Substitutions in a minibinder directed at U1 small nuclear ribonucleoprotein A

The target was the RNA recognition motif (RRM) domain of human U1 small nuclear ribonucleoprotein A, a spliceosome component. The site was a patch of hydrophobic side chains with a polar and charged rim, spread over helices, strands and loops.

Target sequence: HTIYINNLNEKIKKDELKKSLYAIFSQFGQILDILVSRSLKMRGQAFVIFKEVSSATNALRSMQGFPFYDKPMRIQYAKT

Starting 91-residue minibinder: MEELRRKIREARERLERASTPEEYEEAFRLVREVYEELERLREELRRRAGENFERVYRQLRSGAEGRYRNPVGQAAMQKVQLESLEKILSQ

Here is the predicted structure of the unmutated complex.
Amino acid sequence: HTIYINNLNEKIKKDELKKSLYAIFSQFGQILDILVSRSLKMRGQAFVIFKEVSSATNALRSMQGFPFYDKPMRIQYAKT
Amino acid sequence: MEELRRKIREARERLERASTPEEYEEAFRLVREVYEELERLREELRRRAGENFERVYRQLRSGAEGRYRNPVGQAAMQKVQLESLEKILSQ
């Protein structure tokens, strides 16, 4: 149900990043949560947790390479 | 500068109302017009707002270069970009 996103613009504040991720990914279905960390290990990364597995699949296929704050998104299924 | 503000407002209104493919294309055309005006005014706006302007300018370039594949996603991003631009111009 979860996609992992990296190559995000690290200069964007956490709140703006979450709002924008919600706005662009909600077209694929209900979002349960968006996790963003600004830590040195996790910055530039986010997780989008969908209610339905199909939403995550459609999002990954449709939004791969999407220009997001001047950087193309890199999207994978979350490992867990 | 006053014409730029008018173009931004019109583009924002069209992005807000768009729901059909034709409506999205019209909104994106107006955003491209905004981008082209920014190119004309780039030196002045860079002096006025520095890196804040340059960030928004680069973000709008993605749409002008046809980098988007998802119109709902593009419209969502361009609304954010134009809101930022209006804040810059309100100073």

In the starting model, binder helix 4 placed Val72 against target Gln27, Ala76 against target Ala23, and Met77 among target Ile24, Phe66, Phe68 and Tyr69. Helix 3 and the connecting loop supplied further contacts. All structures and effects were computed, not measured. Each mutant was compared with the parent, the best design up to that point. Substituted residues always belonged to the binder.

1. The first mutant combined p.Glu43Arg, p.Ser62Gln and p.Gly73Ala. Glu43 had no stable target contact, Ser62 grazed target Pro67, and Gly73 lay just within reach of target Ile24, Gln27 and Phe66. The mutant ranked worse and was discarded. It could not be placed reliably on the target, so contacts offered no explanation.

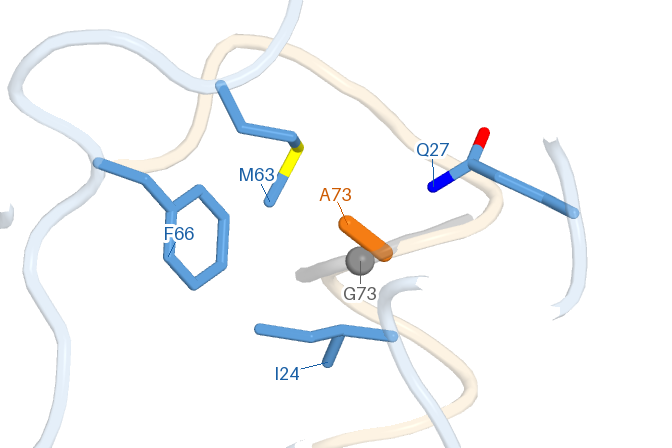
Substitution p.Gly73Ala near target Ile24, Gln27, Met63 and Phe66, with the old residue gray, the new one orange and the target blue. In every panel, a dashed line is a polar contact in that particular model; the text follows the consensus of the predictions, so the two can differ.

2. Next came p.Gln59Phe, p.Asn70Tyr and p.Gly73His. Gln59 had rested against target Tyr69, Asn70 had hydrogen-bonded to target Gln27 and contacted target Met63, and Gly73 had skimmed the surface. The predicted effect was strongly negative, and the parent was kept. The binding mode was uncertain; three new rings facing the target may have crowded the interface.

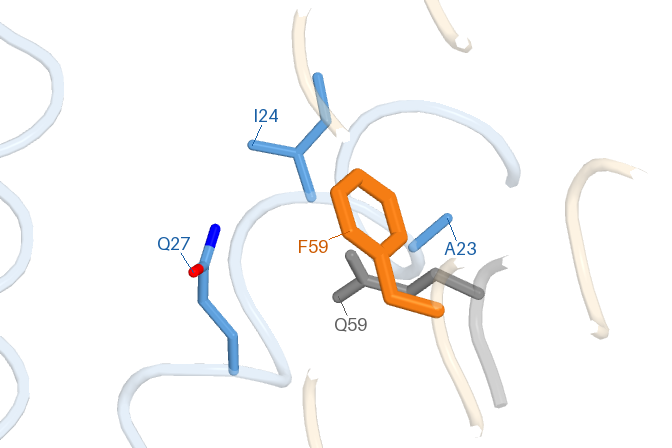
Substitution p.Gln59Phe with target Ala23, Ile24 and Gln27, the old binder superimposed on the new pose.

3. The substitutions p.Arg58His, p.Ser62Val and p.Val72Lys altered, respectively, a salt-bridge partner of target Asp70, a marginal neighbor of target Pro67 and a residue lying against target Gln27. This mutant was predicted to bind worse and was dropped. No dependable complex emerged, although histidine, being shorter and mostly neutral, would probably replace arginine poorly in a salt bridge.

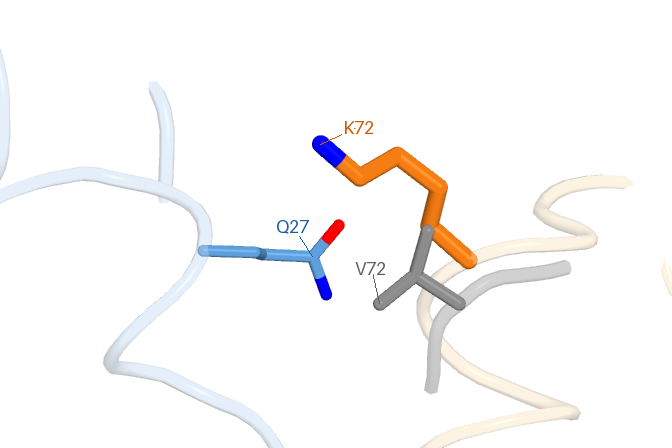
Substitution p.Val72Lys with target Gln27.

4. In helix 3, p.Asn52Glu changed a residue without a steady partner, and p.Gln59Trp changed one that contacted target Tyr69. The pair was predicted to be damaging and was not retained. The binder's placement was unresolved, possibly because the bulky indole did not fit where a flexible glutamine had.

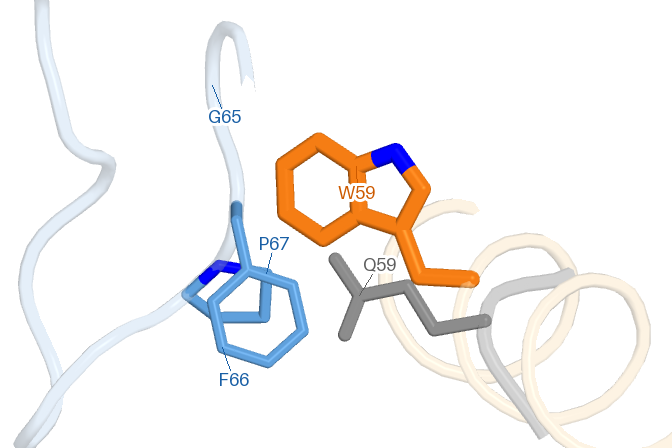
Substitution p.Gln59Trp with target Gly65, Phe66 and Pro67, the old binder overlaid on the new pose.

5. The same two substitutions, p.Asn52Glu and p.Gln59Trp, were joined by p.Glu43Arg at a noncontacting position in helix 2. The result again ranked worse than the parent, which stayed in place. No reliable contacts could be read, and the added arginine evidently did not rescue the pair.

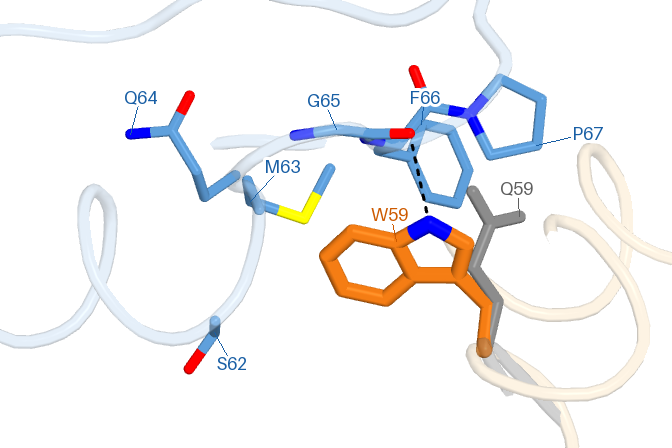
Substitution p.Gln59Trp with target Ser62 through Pro67, the old binder overlaid on the new pose.

6. Another mutant carried p.Asn70Ser, p.Gln74Leu and p.Ala76Met. Asn70 had engaged target Gln27 and Met63, Gln74 had brushed target Phe66, and Ala76 had sat against target Ala23. It was expected to be a weaker binder and was set aside. Its geometry was uncertain, but serine may have been too short for the hydrogen bond, or methionine too large for a close approach between two alanines.

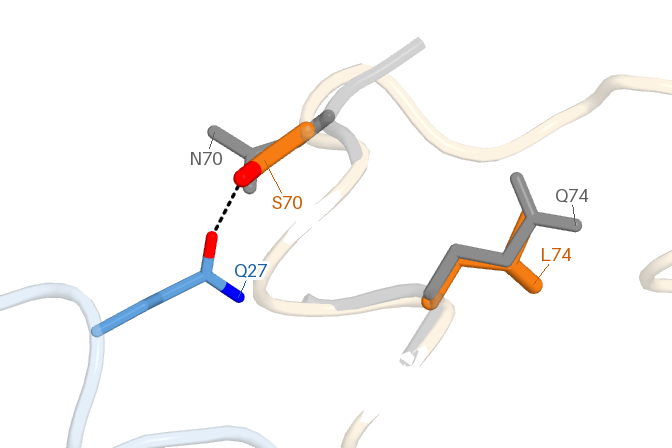
Substitutions p.Asn70Ser and p.Gln74Leu with target Gln27, the old binder superimposed on the new pose.

7. In helix 4, p.Gln74Asp was paired with p.Met77Phe. Gln74 had only a faint contact with target Phe66, whereas Met77 lay among target Ile24, Phe66, Phe68 and Tyr69. The predicted effect was positive, and this mutant became the parent. Asp74 settled against target Phe66, and Phe77 met target Ser20, Phe66, Phe68 and Tyr69. Binder Arg55 also reached target Ile12, while binder Gln59 gained hydrogen bonds to the target at Asp70 and the Tyr69 backbone. A rigid phenyl ring plausibly suited the aromatic patch better than flexible methionine, although the two substitutions were not separated.

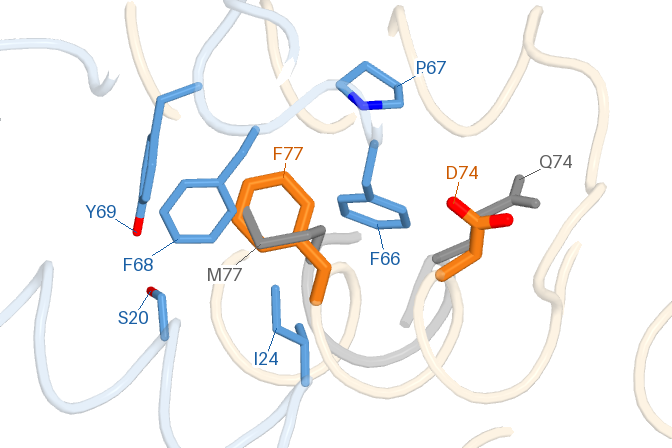
Substitutions p.Met77Phe and p.Gln74Asp with target Ser20, Ile24, Phe66, Phe68 and Tyr69.

8. The new parent received p.Gly73Ala and the reversion p.Phe77Met. Gly73 had made only glancing contacts, while Phe77 had engaged target Ser20 and the aromatic patch. The mutant was predicted to bind worse and was not kept. Ala73 contacted target Met63 and Phe66, but Met77 held only target Phe68 and Tyr69, and binder Arg55 lost target Ile12. Removing the ring probably cost more than the new methyl group supplied.

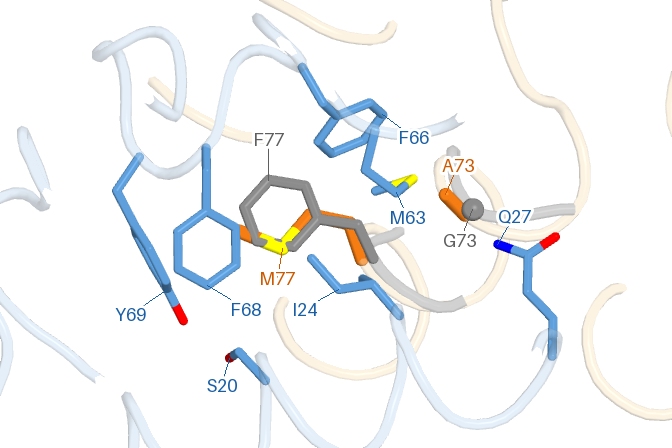
Substitutions p.Phe77Met and p.Gly73Ala with target Ser20, Met63, Phe66, Phe68 and Tyr69.

9. The set p.Asp74Ile, p.Ala75Val and p.Phe77Met replaced both residues recently installed against the target's aromatic patch, along with the noncontacting Ala75. It ranked far worse, leaving the parent unchanged. No trustworthy placement was obtained. Besides the loss of the ring, adjacent beta-branched residues may have destabilized helix 4, since such side chains fit helical backbones poorly.

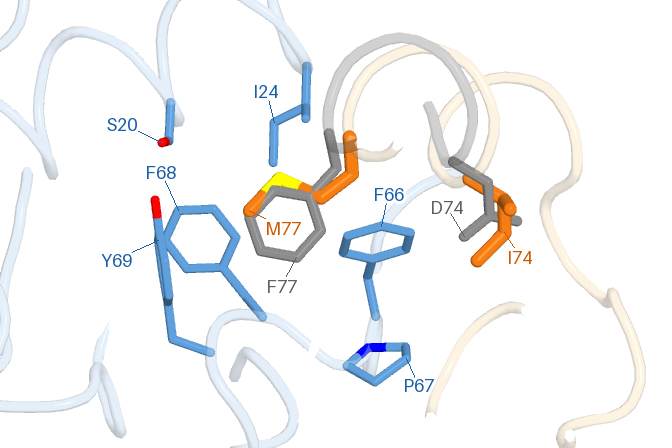
Substitutions p.Phe77Met and p.Asp74Ile with target Ser20, Ile24, Phe66, Phe68 and Tyr69.

10. This mutant contained p.Gly73Ile, p.Phe77Tyr and p.Gln81Ala. Gly73 had skimmed target Ile24, Gln27 and Phe66, Phe77 had occupied the aromatic patch, and Gln81 had hydrogen-bonded to target Tyr69. The combination was predicted to be highly damaging and was rejected. With the complex poorly defined, crowding at position 73, burial of a hydroxyl at 77 and loss of the hydrogen bond at 81 all remained possible causes.

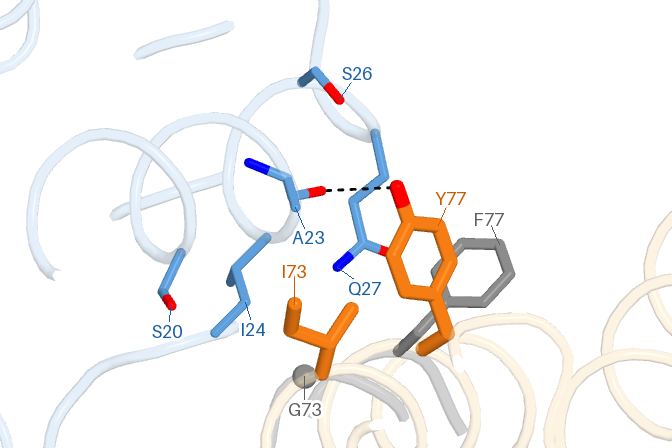
Substitutions p.Phe77Tyr and p.Gly73Ile with target Ser20, Ala23, Ile24 and Gln27, the old binder overlaid on the new pose.

11. The polar exchanges p.Asn70Asp and p.Asp74Ser affected residues that lay against target Met63 and Phe66, respectively. They were predicted to be tolerated, with essentially no change in rank, and the parent was retained. Binder Asp70 kept the contact with target Met63 and hydrogen-bonded to target Gln27. However, Ser74 only grazed target Phe66, and binder Arg55 lost target Ile12, so gains and losses may have canceled.

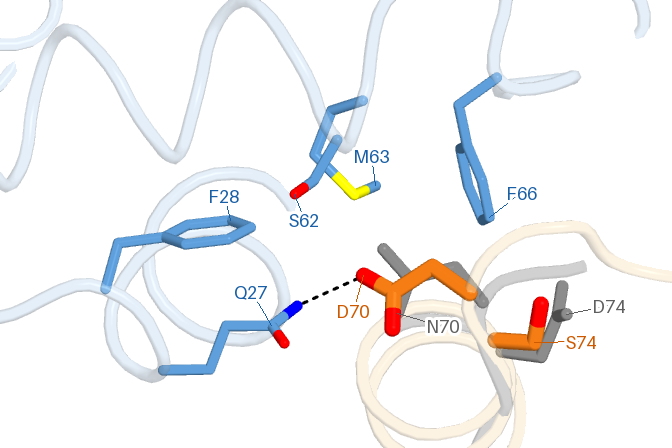
Substitutions p.Asn70Asp and p.Asp74Ser with target Gln27, Met63 and Phe66.

12. The substitutions p.Leu41His, p.Gly73Ala and p.Lys79Arg were made together. Neither Leu41 nor Lys79 had a stable target partner, and Gly73 still only brushed target Ile24, Gln27 and Phe66. The mutant was expected to be a stronger binder and became the parent. Ala73 fitted against target Met63 and Phe66, and binder Arg55 formed a salt bridge with target Glu16. His41 and Arg79 made no steady contacts, so a methyl group filling a small hydrophobic gap was a plausible explanation, though indirect effects of those two could not be excluded. Mutants 1 and 8 had also carried Ala73, but both lacked Phe77.

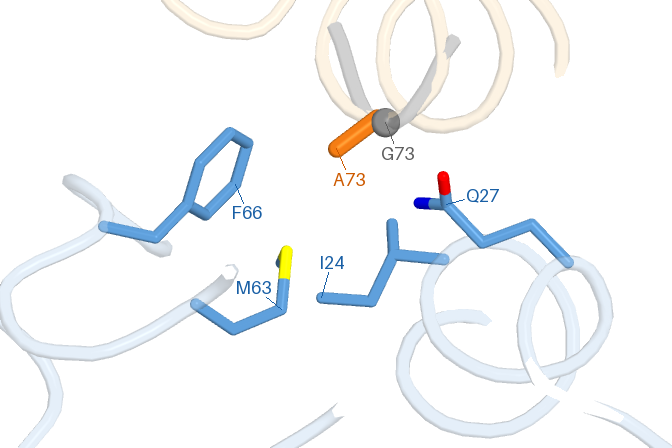
Substitution p.Gly73Ala with target Ile24, Gln27, Met63 and Phe66.

13. The loop substitution p.Ser19Arg accompanied the reversions p.Asp74Gln and p.Phe77Met. Ser19 had no lasting contact, Asp74 adjoined target Phe66, and Phe77 in this parent touched target Ile24, Phe68 and Tyr69. Predicted binding was far worse, so none was adopted. The mutant had no well-defined position on the target, suggesting that Ala73 could not compensate for losing Asp74 and Phe77, although Arg19 may also have contributed.

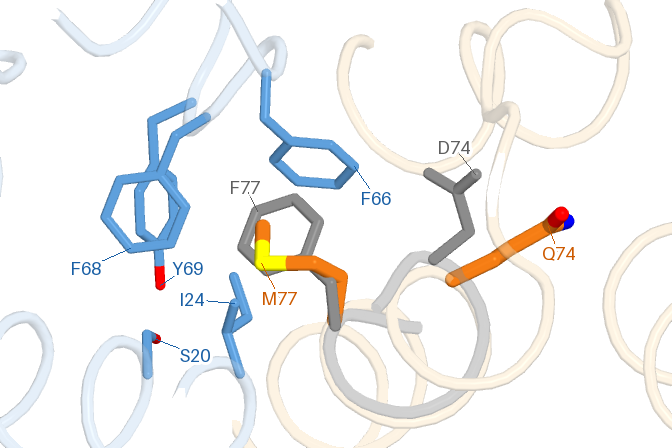
Substitutions p.Phe77Met and p.Asp74Gln with target Ile24, Phe66, Phe68 and Tyr69.

14. Three interface positions were changed by p.Gln59Ile, p.Ala73Thr and p.Gln81Trp. Gln59 had contacted target Tyr69 and hydrogen-bonded to target Asp70, Ala73 had met target Met63 and Phe66, and Gln81 had hydrogen-bonded to target Tyr69. The predicted effect was strongly negative, and the parent stood. New contacts were unreliable, but removing both hydrogen-bonding amides while adding a branched residue at position 73 could have disrupted the fit.

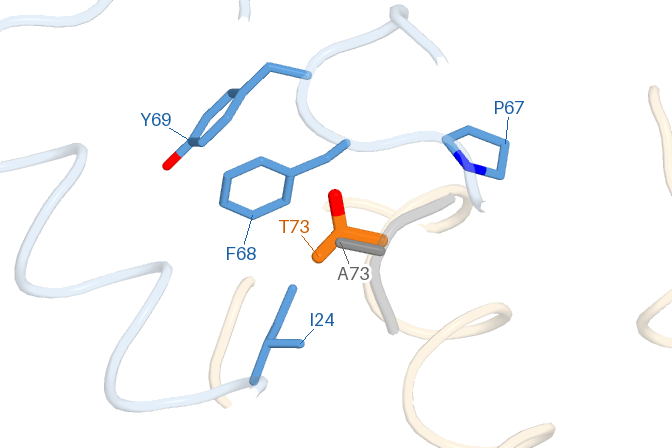
Substitution p.Ala73Thr with target Ile24, Pro67, Phe68 and Tyr69, the old binder superimposed on the new pose.

15. Helix 4 received p.Ala73Ile, p.Asp74Phe and p.Val80His. Ala73 and Asp74 had shared target Phe66, with Ala73 also touching target Met63, and Val80 had grazed target Ser20 and Ala23. This mutant was expected to be a much weaker binder and was discarded. Its orientation was uncertain; three larger side chains may have held the helix away from the target.

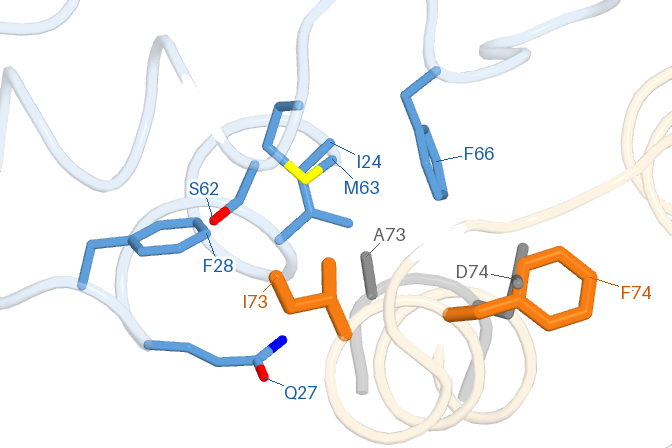
Substitutions p.Ala73Ile and p.Asp74Phe with target Ile24, Gln27, Met63 and Phe66.

16. The substitutions p.Asn52Arg, p.Ser62Leu and p.Gln78Met involved peripheral residues, of which only Ser62 had even a faint regular contact, with target Asp70. The mutant ranked slightly better and became the parent. Leu62 still only brushed target Asp70, and Arg52 and Met78 had no steady partners. Elsewhere, binder Arg58 drew against target Asp70, and binder Val80 against target Ser20. The small gain was probably indirect, perhaps reflecting the greater helix preference of all three new residues.

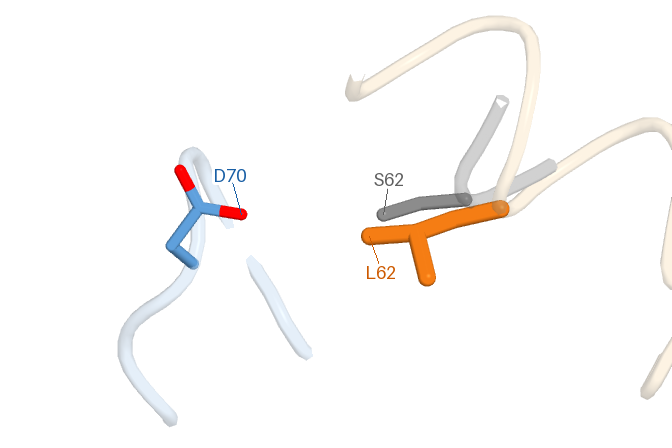
Substitution p.Ser62Leu with target Asp70.

Mutant 16 was the best design overall and ranked far better than the start, although its predicted interface was only moderately confident. It carried p.Leu41His, p.Asn52Arg, p.Ser62Leu, p.Gly73Ala, p.Gln74Asp, p.Met77Phe, p.Gln78Met and p.Lys79Arg.

Final sequence: MEELRRKIREARERLERASTPEEYEEAFRLVREVYEELERHREELRRRAGERFERVYRQLRLGAEGRYRNPVADAAFMRVQLESLEKILSQ

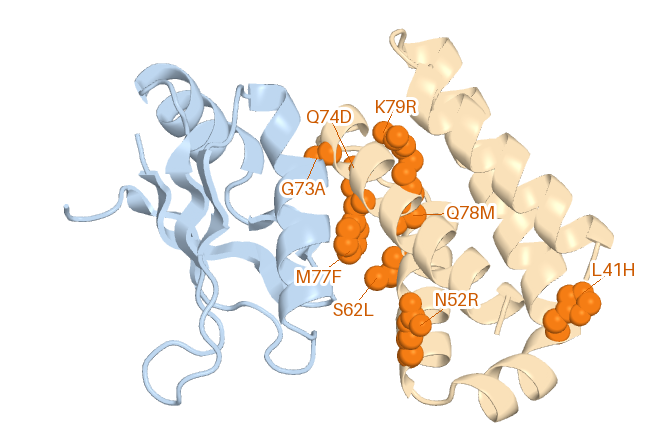
The final complex, with the target pale blue, the binder pale orange and side chains differing from the start shown as orange spheres.

The predictions favored a binder helix fitted closely to the target's hydrophobic patch. They preferred phenylalanine at position 77, against target Ile24, Phe68 and Tyr69, and in its presence alanine at 73, against target Met63 and Phe66. A short polar residue appeared to suit position 74: aspartate was retained, and serine was tolerated alongside binder Asp70. The compact binder residues Val72, Ala76 and Val80 completed this face.

Around the rim, the favored model used long polar side chains. Binder Arg55 lay against target Ile12 and Tyr69, binder Arg58 and Glu83 formed salt bridges with target Asp70 and Lys19, respectively, and binder Gln59 and Gln81 hydrogen-bonded to target Asp70 and Tyr69. The predictions disfavored combinations that put anything larger than alanine at 73, methionine or tyrosine in place of Phe77, or hydrophobic residues at 59, 74 or 81. Since every mutant carried several substitutions, these preferences at individual positions remained inferences.